# A helical minibinder against a periplasmic sugar transport protein

The target is the periplasmic component of a putative ABC-type sugar transport system from Pseudomonadota, possibly a single domain of it.

Target sequence: MTHVATDNYAGGVKAGKLMGQLLNGKGKVGIIDYPAVQSVVQRVEGFKKGLAETPDVQIVSIQTGITCAEALTVAQNMLQAHPDLNGLFGFGDDAALAAVIAAKSAHNDQIKIIGFDGMPEARQAVDTEKTFVAVIRQYPDQMGVKAIDAAVDHLNGKPVDKIISVAPGIYTKK

Starting binder: MSLEEKDVEYLEETFNEVIKPLSEDLRKRFIRIFKSMAKEYEEKGLGVPAIYDMYERVLNEMIEIIEEVLENQ

This is the structural model for those sequences.
Amino acid sequence: MTHVATDNYAGGVKAGKLMGQLLNGKGKVGIIDYPAVQSVVQRVEGFKKGLAETPDVQIVSIQTGITCAEALTVAQNMLQAHPDLNGLFGFGDDAALAAVIAAKSAHNDQIKIIGFDGMPEARQAVDTEKTFVAVIRQYPDQMGVKAIDAAVDHLNGKPVDKIISVAPGIYTKK
Amino acid sequence: MSLEEKDVEYLEETFNEVIKPLSEDLRKRFIRIFKSMAKEYEEKGLGVPAIYDMYERVLNEMIEIIEEVLENQ
């Protein structure tokens, strides 16, 4: 059975490498996590892998914040506990958007926030919010086309991989 | 809210474009599947954080159904 999925680990790696670069190889970052979901586990493991290229950037807090309200509370608590926090990785759009709100409330316009998913609202917020510097973007159109192509290829007797991974991209400020 | 209606609508609109080349009967069937899975995820409280997991399940169900229908023709 062929499965189509986003490469969440690769997306996480992109986010971790970018975070390290934006912090010039030194600083403190937090993660807003959702460890009950395997795709998010892969994003966070990827983020840790990508960030390892800049070993002087330390992950100082990982906390679970599933809903927008929970993620907001988590981000606020992280900023209060770590006033020198330089970056925040949100596992998904709502986590990153909540971090933007928390940074505004803390009068912190220097923190670098990176999210994951890249739905239209998050992409717009990257364009308009100083602290929301990037979002890892999934491509549901490409995933859909690959799913149809895989079914057709199978019926035509072509070999089809068991897992078809779609590489995510990075959306940055216009 | 666990699933934001605008996010579901965005993915549904994208999915509609993806399935546009398929027959009307298949398109209606796949839209029903999309809506049913979105409802399942909302009822389970899986919301926006799981929205792409839901979408992937829809796509994988679609692969199975396309293979079944075309193999029988």

The binder's first helix lies against target Met119 to Glu121 and Pro140 to Gly144. Its third helix runs from target Tyr34 and Asp94, across Pro140 and Met143, past the His3 strand and on to Leu155.

All structures and binding effects here are computed, not measured. Each candidate is made from, and compared with, the best design so far, called the working design.

## The flanks of the site

The first candidate is p.Asp7Ala + p.Glu67Ile. Asp7 rests against target Met119, and Glu67 against target Ala151 and His154. The pair ranks far lower and is dropped. Ile67 adds target Leu155, but Ala7 has no steady partner and binder Leu11 loses target Met119 and Pro140, suggesting a loosened first helix.

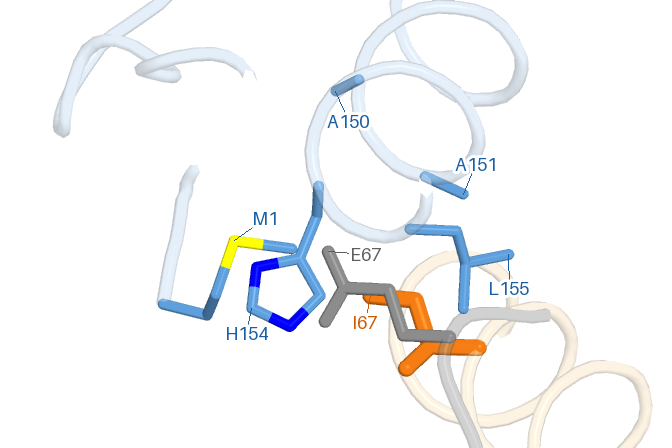
Mutation p.Glu67Ile near target Ala151, His154 and Leu155, with the old side chain gray, the new one orange and target residues blue. These views use one predicted model apiece and draw its polar contacts as dashes; the description keeps to bonds found in a majority of the models.

In p.Thr14Ile + p.Asn60Asp, the original threonine touches target Pro140 and Asp141, while the asparagine hydrogen-bonds to target His3 and the Val4 backbone. This is a better predicted binder and becomes the working design. Ile14 keeps both neighbors, and Asp60 keeps only His3. Isoleucine may cover the proline ring better, or the carboxylate may suit histidine; the effects cannot be separated.

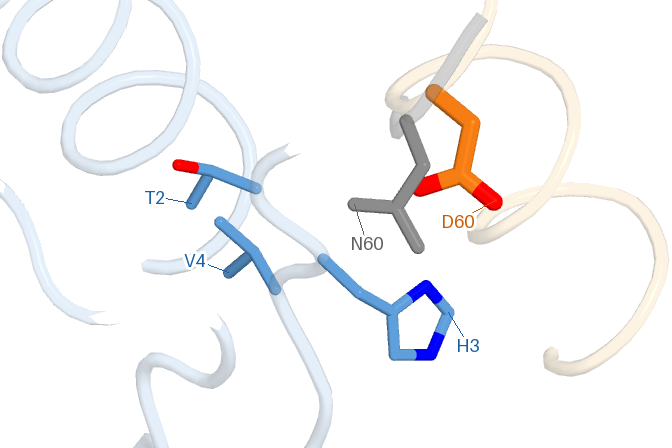
Mutation p.Asn60Asp beside target Thr2, His3 and Val4.

## The central patch and the His3 strand

Next, p.Met1Ile + p.Tyr55Gly alters binder Met1, which grazes target Thr67 and Asp94, and Tyr55, which lies on target Pro140 and Met143 and hydrogen-bonds to the Pro140 backbone. It scores far below the working design. Ile1 meets target Ile66 and Thr67, but Gly55 holds nothing. Glycine probably leaves a cavity and may destabilize the helix.

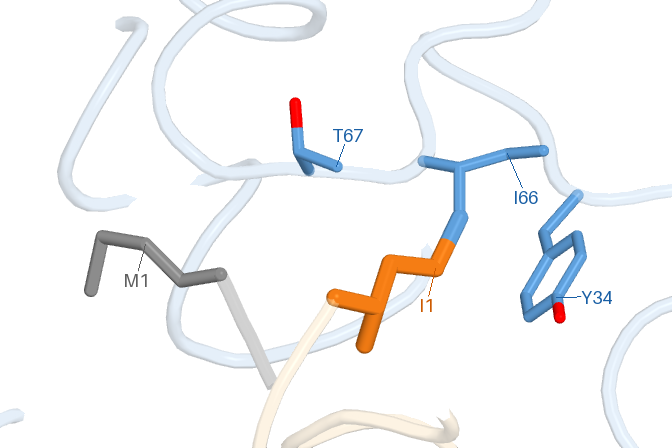
Mutation p.Met1Ile near target Tyr34, Ile66 and Thr67, with the old binder laid onto the new pose.

Candidate p.Asp60Pro + p.Leu70Gln changes partners of target His3 and Leu155, respectively. It is predicted to weaken binding. Gln70 still reaches Leu155, while Pro60 touches target Met1 and His3 without the hydrogen bond. That loss, helix strain from proline, or a polar group against leucine could each contribute.

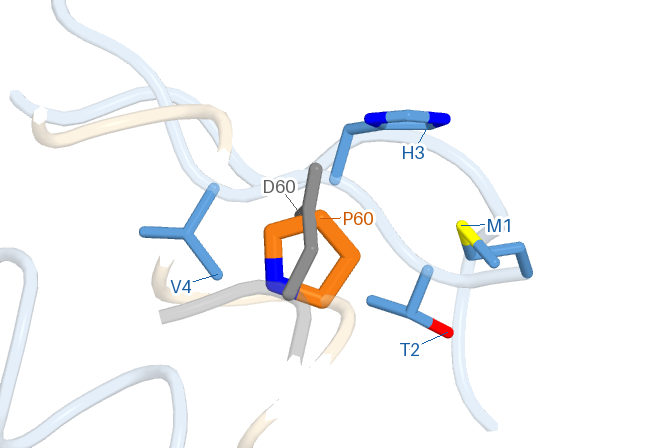
Mutation p.Asp60Pro beside target Met1 to Val4.

Binder Tyr10 covers target Met119 and Pro120, and p.Tyr10Glu + p.Asp60Ser replaces it along with the aspartate bonded to target His3. The result is a much poorer predicted binder. Glu10 keeps the same neighbors, and Ser60 keeps the hydrogen bond but not the packing. A carboxylate is plausibly a poor cover for this nonpolar patch.

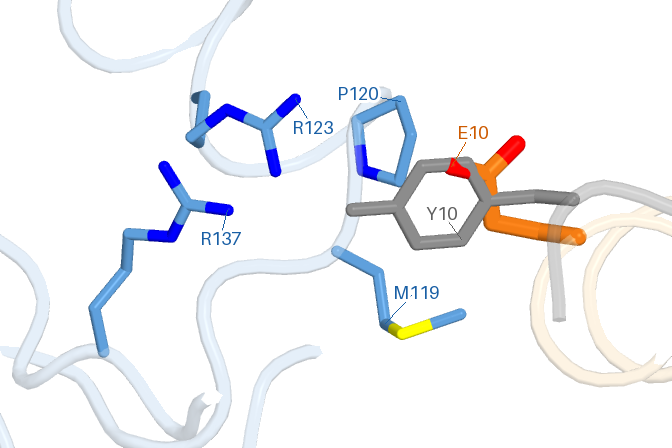
Mutation p.Tyr10Glu among target Met119, Pro120, Arg123 and Arg137.

With p.Tyr10Arg + p.Ile51Glu, the same tyrosine changes together with an isoleucine that skims target Met119. This candidate ranks far lower. It cannot be placed reliably on the target, so its contacts are unknown, though two charges near Met119 may be costly to bury.

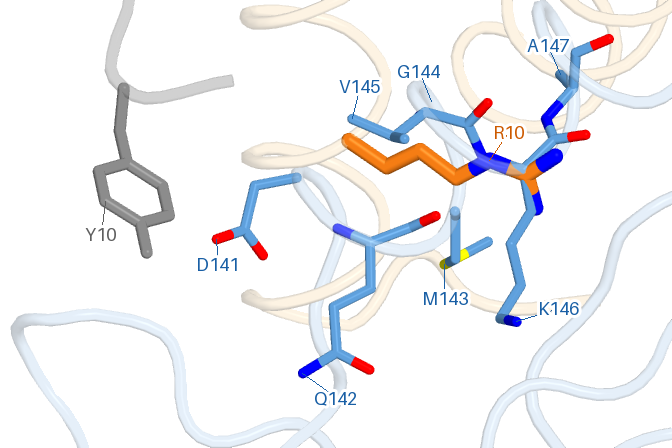
Mutation p.Tyr10Arg with target Asp141 to Ala147, the variant laid onto the earlier design's pose.

Two rings change in p.Tyr52Ser + p.Tyr55Val. Tyr52 spans target Asp117, Met119, Gln138 and Pro140, and Tyr55 covers target Pro140 and Met143. Binding is predicted to weaken sharply. Ser52 only hydrogen-bonds to Asp117 and Val55 touches only Pro140, so the smaller side chains seem to underfill the center.

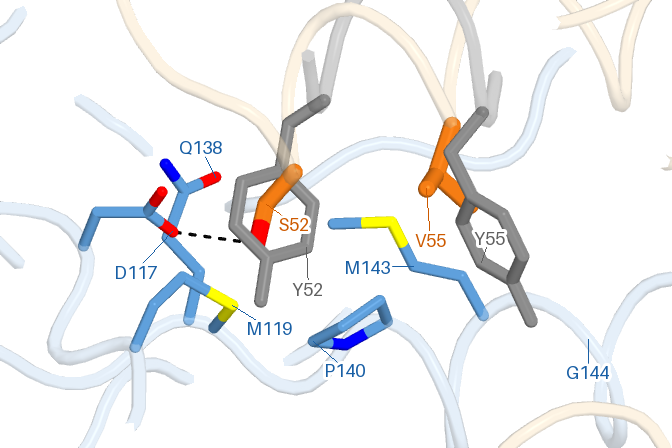
Mutations p.Tyr52Ser + p.Tyr55Val near target Asp117, Met119, Pro140 and Met143.

## Along the target helix from Pro140 to Leu155

Candidate p.Glu42Leu + p.Glu67Ile replaces one glutamate with no steady target contact and another lying on target Ala151 and His154. It scores above the working design, and both mutations are carried forward. Leu42 stays off the interface, Ile67 adds target Met1 and Leu155, and binder Leu3 gains target Asp93, Asp94 and Leu97. Isoleucine plausibly suits this largely nonpolar end, although Leu42 may help indirectly. The first candidate shares Ile67, which points to p.Asp7Ala as its likely liability.

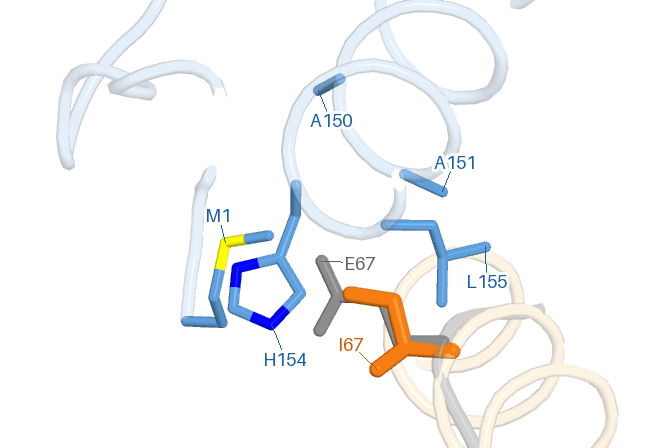
Mutation p.Glu67Ile among target Met1, Ala151, His154 and Leu155.

In p.Leu11Ile + p.Leu59Phe, the first leucine sits on target Met119 and Pro140, the second on target Met143, Gly144 and Ala147. The pair is a far poorer predicted binder. Ile11 retains its partners, Phe59 loses Met143, and binder Leu3 gives up its recent gains. The ring may be too bulky against the target helix, or the branching of Ile11 may disturb the fit.

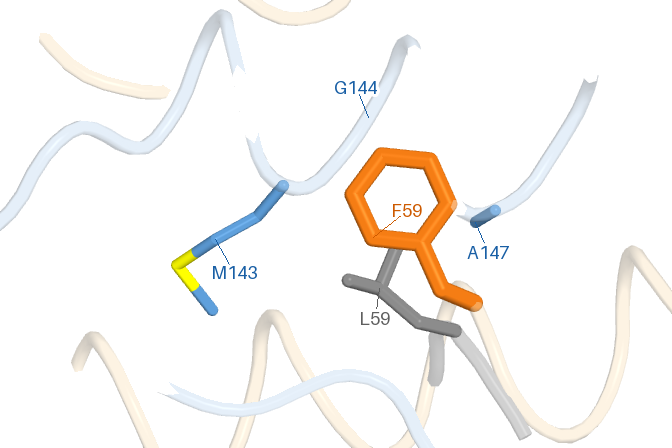
Mutation p.Leu59Phe facing target Met143, Gly144 and Ala147.

## The Tyr34 loop and the rim

Pro49 nestles against target Tyr34 and Phe91, and Asp60 bonds to target His3. Replacing them, in p.Pro49Lys + p.Asp60Ser, leaves the rank about the same, so the working design stays. The Lys49 backbone hydrogen-bonds to Tyr34, and Ser60 to His3. Serine's apparent tolerance here suggests that p.Tyr10Glu accounts for the earlier drop.

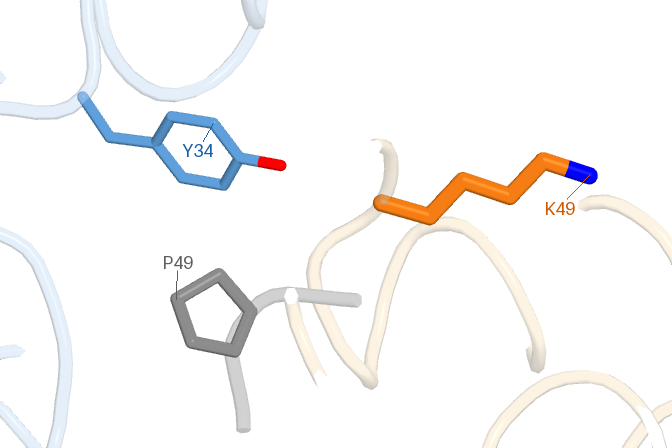
Mutation p.Pro49Lys beside target Tyr34, with the old binder laid onto the new pose.

Candidate p.Ile67Leu + p.Leu70Phe varies two neighbors of target Leu155, the first also touching target Met1, Ala151 and His154. It scores about level with the working design. Both new residues keep those contacts, suggesting that this end accepts several nonpolar shapes.

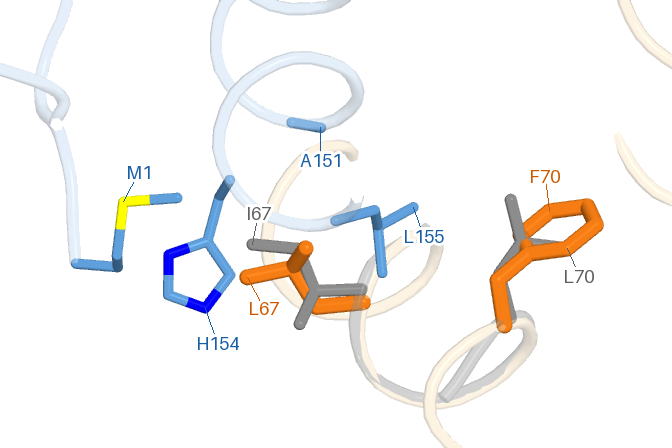
Mutations p.Ile67Leu + p.Leu70Phe near target Met1, Ala151, His154 and Leu155.

For p.Val18Pro + p.Leu46Glu, the outgoing valine touches target Gly144 and Ile148, and the leucine's backbone bonds to target Tyr34. Predicted binding is essentially unchanged. Pro18 keeps only Gly144 and Glu46 disengages, but the backbone of binder Val48 takes up a bond to Tyr34, perhaps compensating.

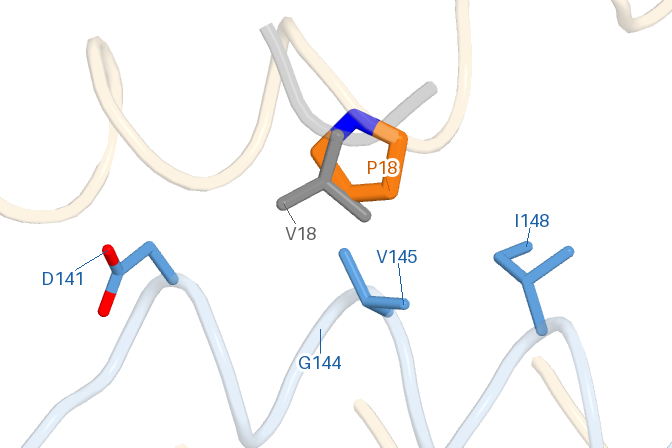
Mutation p.Val18Pro near target Asp141, Gly144, Val145 and Ile148.

## Around Pro140 and Met143

The mutations p.Tyr55Leu + p.Leu59Ala replace the ring on target Pro140 and Met143 and the leucine on target Met143, Gly144 and Ala147. The candidate ranks lower. Both new side chains only brush the target, and fresh contacts from binder Met1 and Val18 apparently cannot offset the thinner central packing.

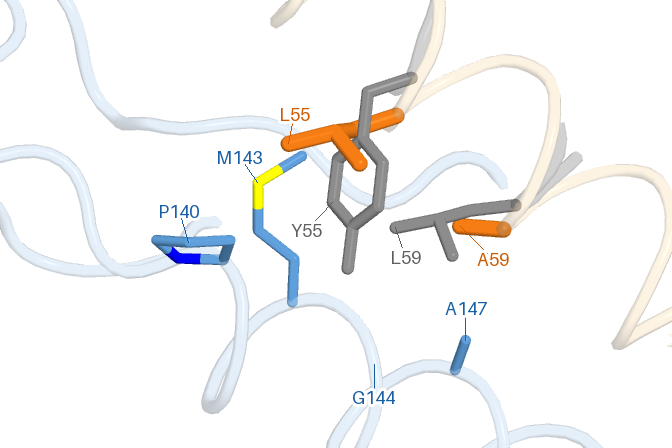
Mutations p.Tyr55Leu + p.Leu59Ala facing target Pro140, Met143, Gly144 and Ala147.

Candidate p.Pro49Ser + p.Tyr55Phe removes the proline against target Tyr34 and Phe91 and the hydroxyl of the tyrosine bonded to the target Pro140 backbone. It ranks about even and is not kept. Phe55 still covers target Pro140 and Met143, while Ser49 hydrogen-bonds to target Asp94, Asp117 and the Asp93 backbone. The ring at 55 seems more important than its hydroxyl, unless the serine masks a loss.

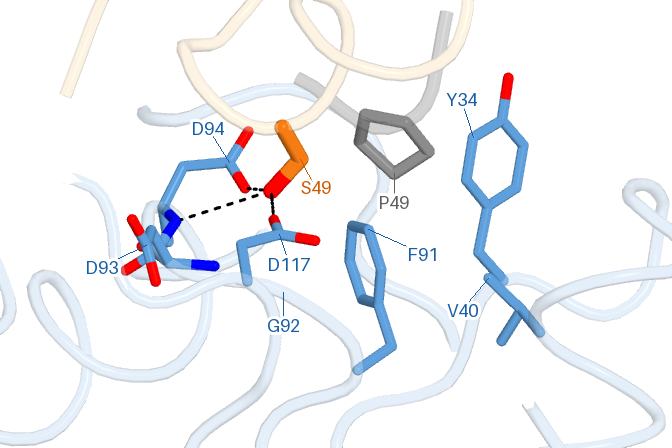
Mutation p.Pro49Ser among target Tyr34, Phe91, Asp93, Asp94 and Asp117.

## The target's amino terminus, Leu155 and the acidic patch

In p.Asp60Ser + p.Ile66Leu, the old binder residues contact target His3 and Ala151, respectively. The candidate is a comparable predicted binder. Ser60 keeps the His3 bond and adds target Met1 and Thr2, while Leu66 stays on Ala151, so each appears to fill its predecessor's role.

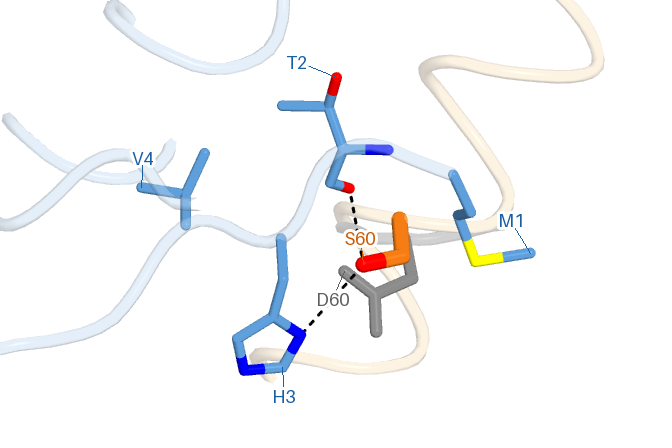
Mutation p.Asp60Ser beside target Met1 to Val4.

Leu3 lies against target Asp93, Asp94, Leu97 and Glu121, and Ile63 against target Thr2, Ala147 and Ala151. With p.Leu3Met + p.Ile63Ala, the rank hardly moves. Met3 keeps all but Glu121, whereas Ala63 makes only glancing contact. The contacts do not explain why this loss is tolerated.

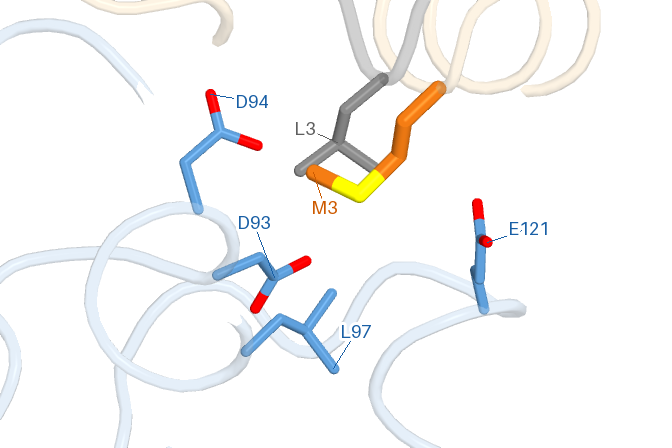
Mutation p.Leu3Met near target Asp93, Asp94, Leu97 and Glu121.

Candidate p.Glu64Gly + p.Leu70Val changes a glutamate bonded to the target Met1 backbone and a leucine on target Leu155. It scores much the same. Gly64 loses contact and Val70 retains Leu155. A hydrogen bond to a presumably mobile chain end may be worth little.

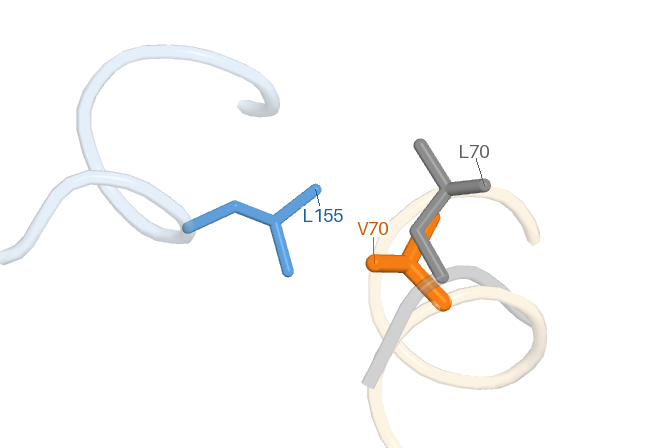
Mutation p.Leu70Val beside target Leu155.

In p.Leu46Asp + p.Tyr52Trp, the leucine's backbone bonds to target Tyr34, and the tyrosine rests on target Asp117, Met119 and Gln138. Predicted binding stays about level. Asp46 disengages, while Trp52 hydrogen-bonds to Asp117 and extends to target Pro140 and Met143. A larger ring appears to fit, though gains and losses may cancel.

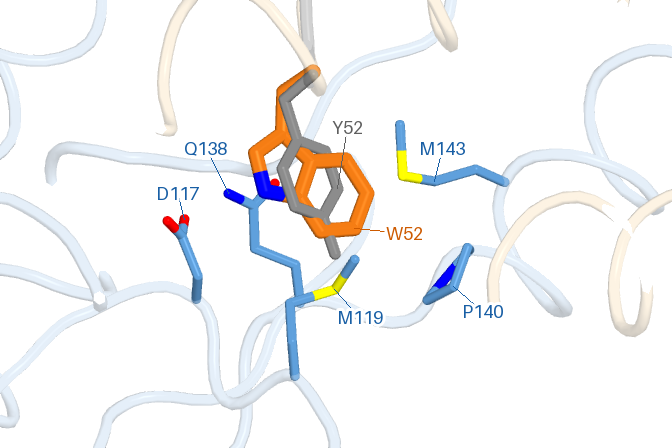
Mutation p.Tyr52Trp among target Asp117, Met119, Gln138, Pro140 and Met143.

## The whole interface

The best design carries p.Thr14Ile + p.Glu42Leu + p.Asn60Asp + p.Glu67Ile. It ranks far higher than the start, and its interface is predicted with confidence.

Final binder: MSLEEKDVEYLEEIFNEVIKPLSEDLRKRFIRIFKSMAKEYLEKGLGVPAIYDMYERVLDEMIEIIIEVLENQ

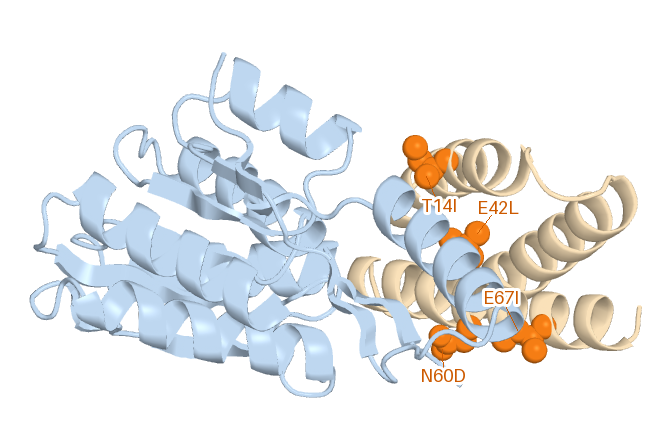
The final complex, with the target pale blue, the binder pale orange and side chains that differ from the start as orange spheres.

The predictions favor a well-filled, largely nonpolar center over target Met119, Pro140 and Met143, with aromatic rings at binder positions 10, 52 and 55 and leucines at 11 and 59. They also favor keeping Asp7, with isoleucine at 14, a hydrogen-bonding partner for target His3 at 60, and isoleucine or leucine at 67. Because the mutations come in pairs, each assignment is an inference.

Binder positions 3, 18, 46, 49, 63 and 64 appear tolerant, and 66 and 70 accept other nonpolar residues. The predictions disfavor charge at 10, small side chains in place of the central rings, a much larger or smaller residue at 59, and proline at 60.